A binder at this site on the DUF3568 family protein from Myxococcota faces a mixed chemical problem: a strand with backbone groups available for hydrogen bonding lies beside a helix, and nonpolar side chains sit among both acids and bases. Covering the greasy parts means displacing water near charges. All structures and binding changes described here come from computation, and no experiment has checked them.

Target sequence: MRSSSTRWARLLAAAGLAMTLLATTAAEARKVTWQAVEVRSGDDGKRVAATLKGLLKTATKRAKWGDGDKLEMKARVKKLEWEAHDDVLRVSVTVVARIKGGETARSHIRLGGHPKDRRKIEKEALKIVADGLVTRLSDIARREAAAAKKAREEAEAEEAEEDDEE

Starting minibinder, 83 residues: DDDDDDWDDWDDEEYAKFRIRAPSKKSGGTHQYGYLEYELNSRNKELKKFLKKLEKLAKQDPDISFRAVLKMFQAFLRRQAER

Here is the predicted structure of the unmutated complex.
Amino acid sequence: MRSSSTRWARLLAAAGLAMTLLATTAAEARKVTWQAVEVRSGDDGKRVAATLKGLLKTATKRAKWGDGDKLEMKARVKKLEWEAHDDVLRVSVTVVARIKGGETARSHIRLGGHPKDRRKIEKEALKIVADGLVTRLSDIARREAAAAKKAREEAEAEEAEEDDEE
Amino acid sequence: DDDDDDWDDWDDEEYAKFRIRAPSKKSGGTHQYGYLEYELNSRNKELKKFLKKLEKLAKQDPDISFRAVLKMFQAFLRRQAER
Repeated sequence: MRSSSTRWARLLAAAGLAMTLLATTAAEARKVTWQAVEVRSGDDGKRVAATLKGLLKTATKRAKWGDGDKLEMKARVKKLEWEAHDDVLRVSVTVVARIKGGETARSHIRLGGHPKDRRKIEKEALKIVADGLVTRLSDIARREAAAAKKAREEAEAEEAEEDDEE
Repeated sequence: DDDDDDWDDWDDEEYAKFRIRAPSKKSGGTHQYGYLEYELNSRNKELKKFLKKLEKLAKQDPDISFRAVLKMFQAFLRRQAER
């Protein structure tokens, strides 16, 4: 029952086969993932983190990341504060994000709007920060990919020159 | 994951920032709610030039819609990531 069919199904449907097919179809596209999106605390924190993660994922799919190994990224909401100023409701959001082993991106926004639109103001601010962070992180990733390619090509050219001179 | 303290030590002296306040009309409440202040730690010269141009446009045109400014800014950010 579970012993034979499960074992054979695991071998045939092994993560390697599914991951190979998925990796083959995405082999020309660099795999980029968000490992964590953190907000300090509270029920609002869970909602904000989920919203920001979705916005980061959407922006990530649109961006160009260059060629190379898988990228793993994390984000942390450093600041999320609300203030009323006259009849304007403002949110201040600061988010830091980093490619694992790489440089950190930081973005800040203060966005004002109608007090009745609190949820819309929040989402818009998070979207703009997400778009900006992905813009910065994708630029870093592309520059590093290009530098690695150039270094490899230079090393290969030097090997070819040494062989020719012999 | 466990190295959250490293986030606090980051320092980047070059970054793009700008502030935009949309025109607001006192009576009627129209446009009184527009406000945008933005920073990103980026050396991207195209981004810096665009933000400066956008800030200048918002100052020169008192009738410019805050929503239009936001849309232009968001579209630019997306284009930069897509290049």

Every swap is in the binder, and each variant is made from, and compared with, the running best.

Is Arg19Asn + Arg83Gln predicted to help or hurt? Neither. Binder position 19 has no stable target contact in either form, and terminal position 83 only grazes target Lys64 and Arg142 before and after. Both probably lie too far outside the interface to matter much. The starting design remains the running best.

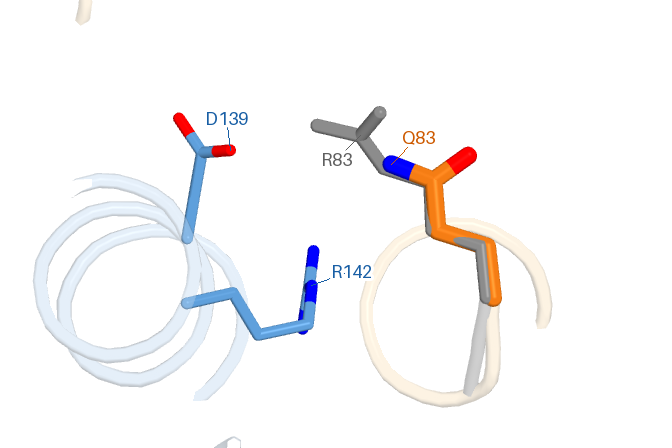
Arg83Gln is shown with the old side chain in gray, the new one in orange, and target Asp139 and Arg142 in blue. Only one of the repeated predictions is pictured each time, with dashes for its possible hydrogen bonds; some don't hold up in repeat predictions, and the text doesn't count them.

What is the predicted binding outcome of Glu39Phe + Leu70Ile + Glu82Gln + Arg83Gln? An improvement. On the binder's pairing strand, Phe39 keeps the backbone hydrogen bonds to target Ser107 and His108 and adds packing against Arg106. In the binder's second helix, position 70 shifts from target Leu111 to Glu124 and Ile128, while position 82 trades packing against target Arg62 for a hydrogen bond to its backbone. Any of these could contribute. All four swaps carry forward.

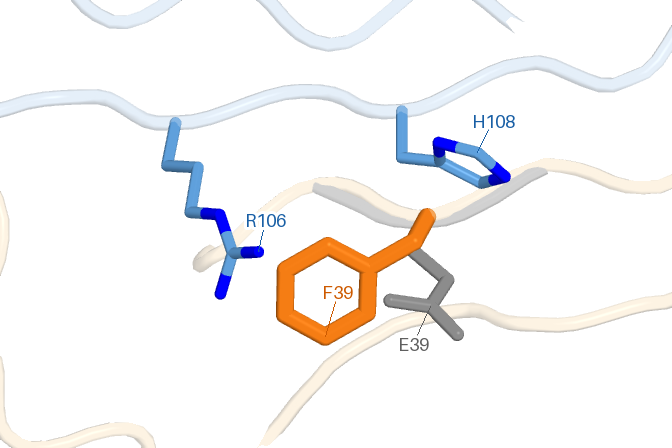
Glu39Phe is shown with target Arg106 and His108.

How would you characterise the modelled outcome of Asp3Asn + Leu77Gly + Arg78Ile + Gln82Asp? Severely impaired binding, with no reliable placement on the target. In the running best, binder Leu77 rests against target Asp131 and Gly132, and binder Arg78 forms a salt bridge with that aspartate. Glycine removes the packing side chain and tends to loosen helices, while isoleucine cannot pair with an acid, so both are plausible causes.

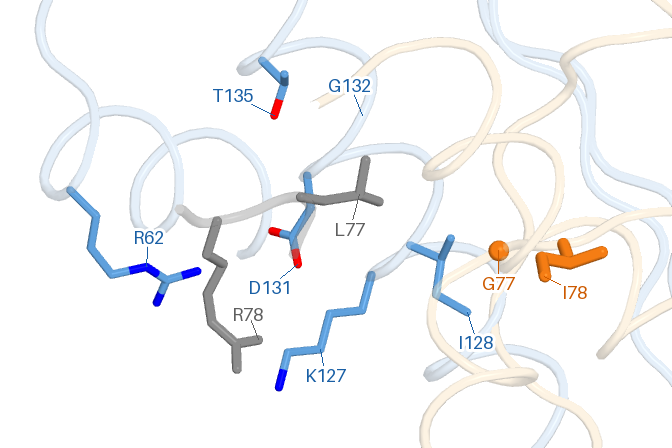
Leu77Gly + Arg78Ile is overlaid on the earlier design's pose, with target Arg62, Lys127, Ile128, Asp131, Gly132 and Thr135.

Is Tyr35Arg + Leu40Phe + Leu77Val + Arg78Ala expected to help or hurt? It hurts badly. Binder Tyr35 lies against target Arg90 and Arg110, and its replacement brings a third positive charge there, probably causing repulsion. Binder Phe40 loses leucine's contacts with target Gly132 and Arg136. In the binder's helix, Val77 no longer reaches target Gly132, and alanine at 78 gives up the salt bridge.

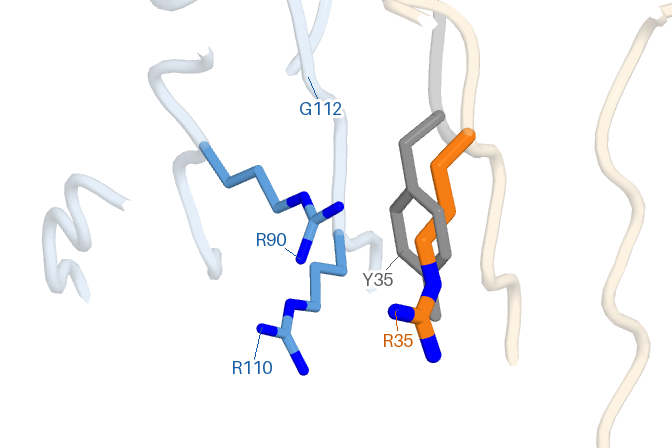
Tyr35Arg is shown with target Arg90, Arg110 and Gly112.

What is the computed binding outcome of Thr30Glu + Glu37Asn? A large reduction, leaving the bound arrangement uncertain. Binder Thr30 has no lasting contact in the running best, whereas Glu37 holds target Arg110 through both backbone pairing and a salt bridge. Neutral asparagine cannot supply that charge, a possible explanation, though the new acid at 30 may also matter.

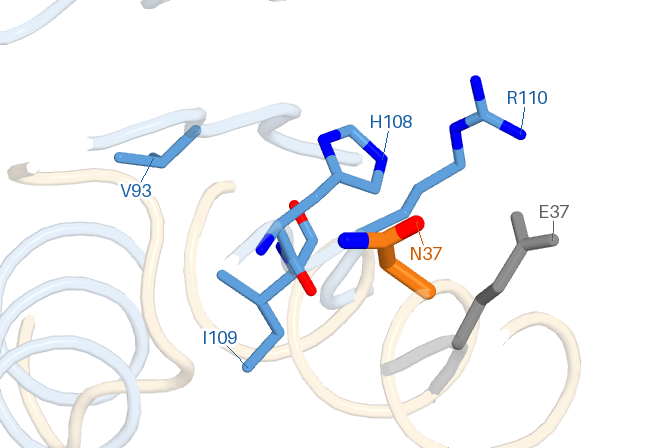
Glu37Asn is overlaid on the earlier design's pose, with target Val93, His108, Ile109 and Arg110.

How would you describe the predicted outcome of Asp3Ala + Arg21Gln + Asn41Phe + Phe66Leu? Greatly impaired binding, and no trustworthy complex. Binder Asn41, just past the pairing strand, hydrogen-bonds through its side chain to the backbone of target Thr104 and Arg106, which phenylalanine cannot do. The swaps also remove the arginine paired with target Asp86 and the ring against target Leu111, so several losses may combine.

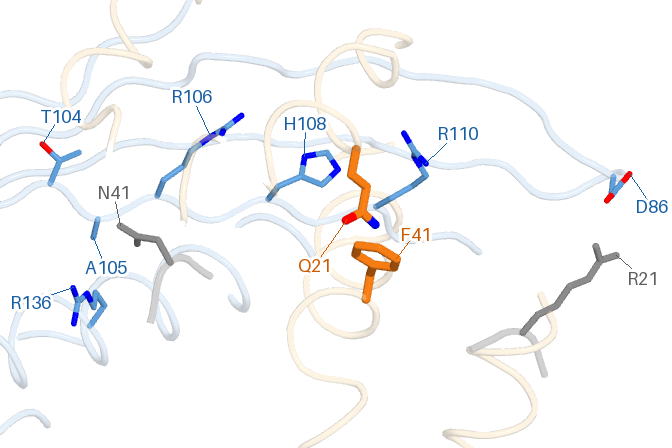
Asn41Phe + Arg21Gln is overlaid on the earlier design's pose, with target Asp86, Thr104, Ala105, Arg106, His108, Arg110 and Arg136.

Does Phe39Trp + Phe73Tyr help or hurt modelled binding? It hurts. Binder Trp39 retains the backbone bonds but leans on target His108 instead of Arg106. Binder Tyr73 still meets target Ile128, perhaps at the cost of bringing a hydroxyl near a nonpolar surface. Elsewhere one salt bridge forms and another breaks, so the contacts give no clear cause.

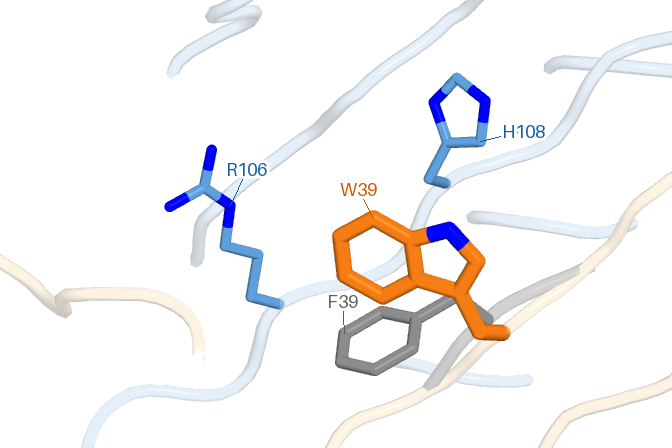
Phe39Trp is shown with target Arg106 and His108.

What binding outcome is expected from Ser24Tyr + Tyr38Phe + Ala58Val + Gln74Arg? An improvement. Binder Arg74 keeps glutamine's contact with target Ile128, lies along Lys127, and adds salt bridges to Glu124 and Asp131. These may outweigh its closeness to the positive charges of target Arg62 and Lys127. Binder Phe38 retains target Ile128 but loses Ile109, binder Tyr24 just brushes target Asp117, and binder position 58 stays outside the interface. No swap can be credited alone, and all four enter the running best.

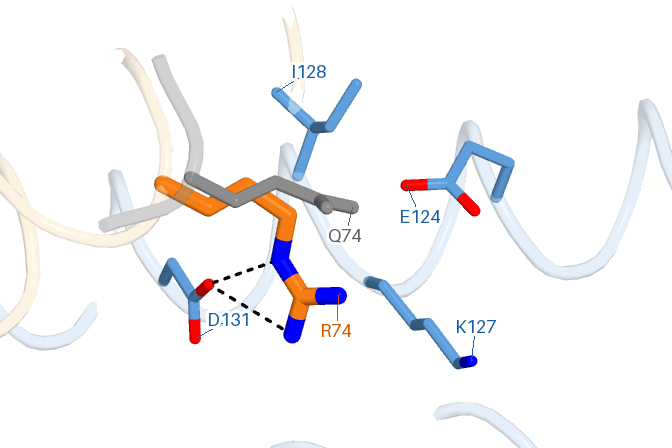
Gln74Arg is shown with target Glu124, Lys127, Ile128 and Asp131.

How would you characterise the computed outcome of Asp2Arg + His31Leu + Leu77Pro + Arg78Asn? Severely impaired binding, without a dependable pose. Binder Asp2 and His31 have no stable contacts to lose, which points toward the helix. Proline lacks the backbone hydrogen a helix needs and replaces the leucine over target Asp131 and Gly132, while asparagine removes a charge paired with that aspartate.

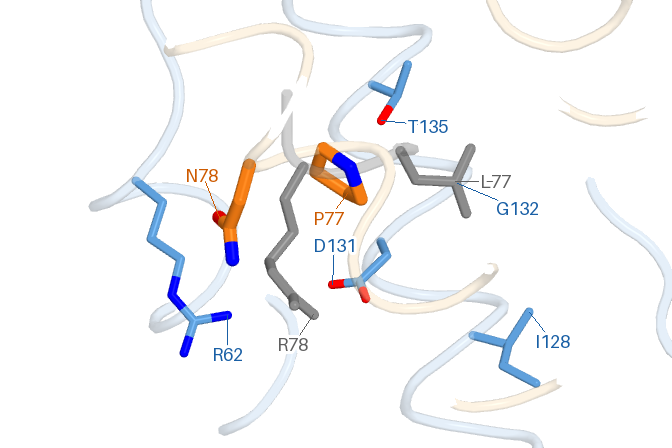
Leu77Pro + Arg78Asn is overlaid on the earlier design's pose, with target Arg62, Ile128, Asp131, Gly132 and Thr135.

Is Glu37Asn + Phe39Ile + Leu40Phe + Gln80Leu predicted to help or hurt? It hurts greatly. Binder positions 37 and 39 lose their backbone pairing with target Arg110 and His108, and binder Phe40 again fails to take leucine's place. Binder Leu80 gains contact with target Thr135, apparently small compensation. Side-chain swaps can thus disturb bonds made by the backbone.

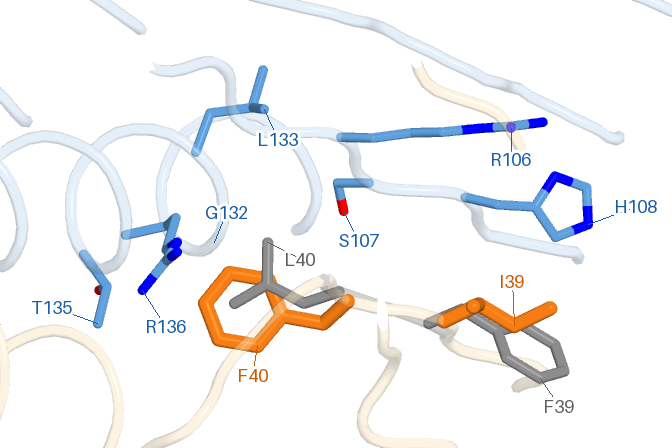
Leu40Phe + Phe39Ile is shown with target Arg106, Ser107, His108, Gly132, Leu133, Thr135 and Arg136.

What is the modelled binding outcome of Leu36Lys + Phe38Tyr + Arg74Leu + Gln82Asn? A large reduction, and the binder cannot be placed with confidence. Binder Leu36 sits against target Ile109 and Leu111, poor surroundings for a charged lysine. Leucine at 74 makes the opposite exchange, removing a charge that pairs with target Glu124 and Asp131. Either mismatch could be responsible.

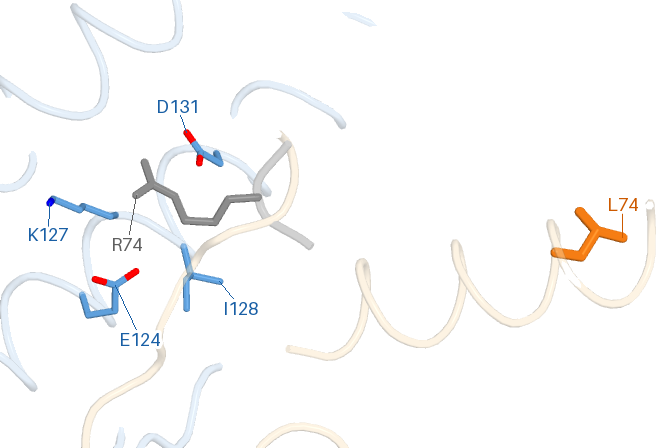
Arg74Leu is overlaid on the earlier design's pose, with target Glu124, Lys127, Ile128 and Asp131.

How would you describe the expected outcome of Phe38Leu + Arg74Glu? Strongly impaired binding. Binder Leu38 only skims target Ile128, where the ring made firm contact. Binder Glu74 gains a salt bridge to target Lys127 but forfeits those to Glu124 and Asp131, and now sits near the latter's like charge. Looser packing and repulsion may both contribute.

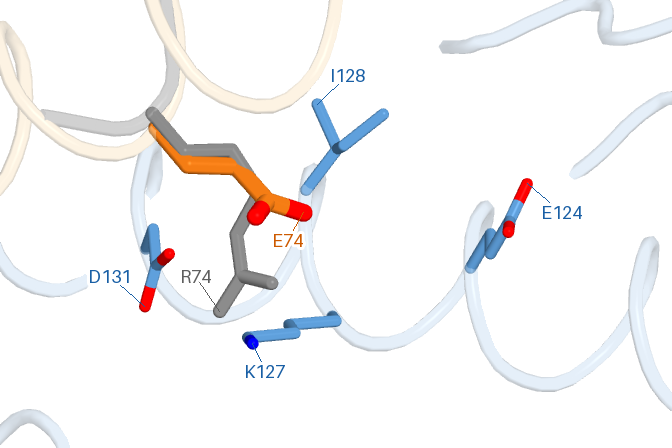
Arg74Glu is shown with target Glu124, Lys127, Ile128 and Asp131.

Does Phe38Tyr + Leu40Phe + Phe66Asn + Gln83Glu help or hurt computed binding? It hurts severely. Binder Tyr38 contacts target Ile109 and Ile128, and the terminal residue stays peripheral. The likelier causes are binder Asn66, which abandons target Leu111, and binder Phe40, which again loses leucine's contacts as nearby hydrogen bonds to target Thr104 and Ser107 disappear. The space beside target Gly132 may be too tight for a ring.

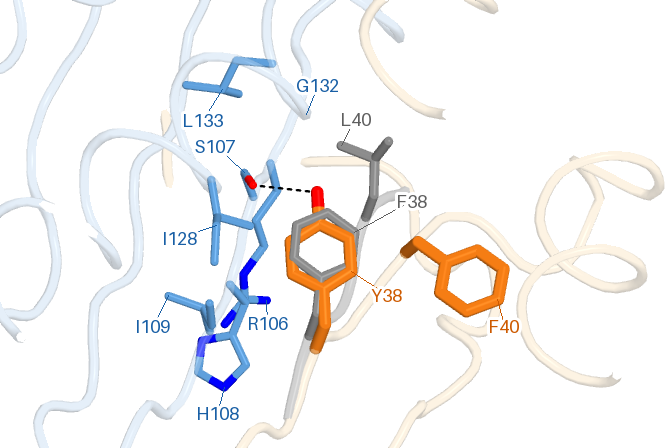
Phe38Tyr + Leu40Phe is shown with target Arg106, Ser107, His108, Ile109, Ile128, Gly132 and Leu133.

What is the predicted binding outcome of Trp7Asp + Lys26Ser? An improvement. Binder Ser26 settles against target His114, where lysine had no steady partner, and binder Trp10 gains contact with target His108. Binder position 7 remains marginal, now grazing target Lys78 and Thr94 as well as Arg106. Both swaps make the binder more negative, which may suit this basic surface, and both carry forward.

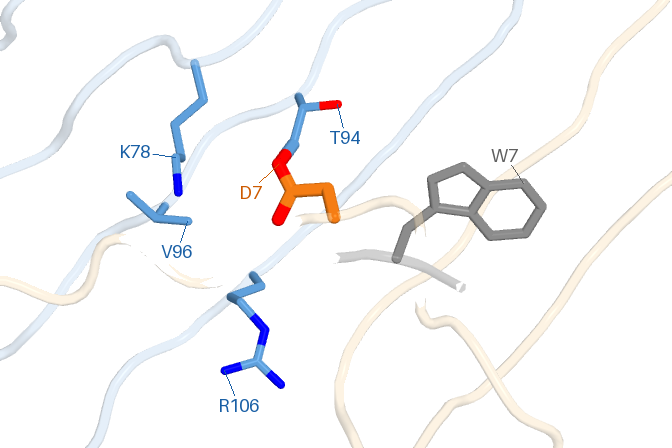
Trp7Asp is shown with target Lys78, Thr94, Val96 and Arg106.

How would you characterise the modelled outcome of Trp10Asp + Phe38Tyr? Impaired binding. Binder Trp10 spreads across target Arg106, Ser107 and His108, and aspartate keeps none of those contacts. Binder position 38 meets target Ile128 either way. The lost tryptophan packing is the simpler explanation, although the added hydroxyl cannot be ruled out.

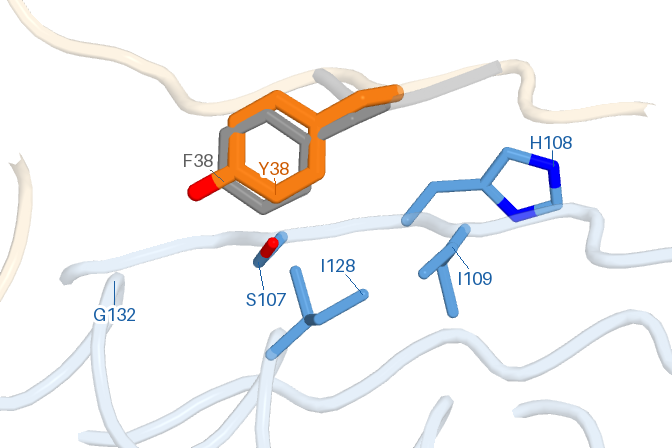
Phe38Tyr is shown with target Ser107, His108, Ile109, Ile128 and Gly132.

The overall best design is predicted to bind far better than the start. It carries Trp7Asp + Ser24Tyr + Lys26Ser + Tyr38Phe + Glu39Phe + Ala58Val + Leu70Ile + Gln74Arg + Glu82Gln + Arg83Gln.

Final sequence: DDDDDDDDDWDDEEYAKFRIRAPYKSSGGTHQYGYLEFFLNSRNKELKKFLKKLEKLVKQDPDISFRAVIKMFRAFLRRQAQQ

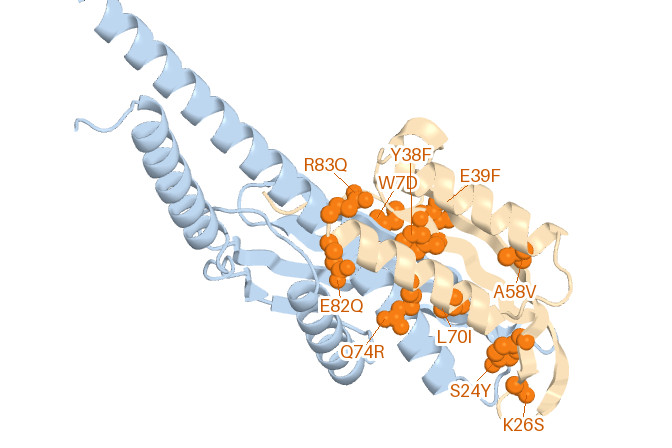
The whole final complex shows the target in pale blue, the binder in pale orange, and side chains that differ from the start as orange spheres.

Because the swaps come in groups, preferences at single positions remain inferences. The predictions favor a binder strand whose positions 35, 37 and 39 pair with the backbone of target Gly112, Arg110 and His108. Along this stretch of the binder, they favor tyrosine at 35 and glutamate at 37 facing the target's arginines, phenylalanine at 39, leucine at 40, and a hydrogen-bonding asparagine at 41, with Trp10 covering the target strand from a loop.

They also favor nonpolar binder residues Leu36, Phe38, Phe66, Ile70 and Phe73 over target Ile109, Leu111 and Ile128. On the binder's helix, the preferred arrangement has Leu77 against target Gly132 and arginines at 74 and 78 meeting the target's acids.

The changes to avoid, on these predictions, are positive charge at binder position 35 or 36, phenylalanine at 40 or 41, asparagine at 37, leucine or an acid at 74, glycine or proline at 77, loss of the charge at 78, and removal of the aromatic rings at 10, 38 or 66.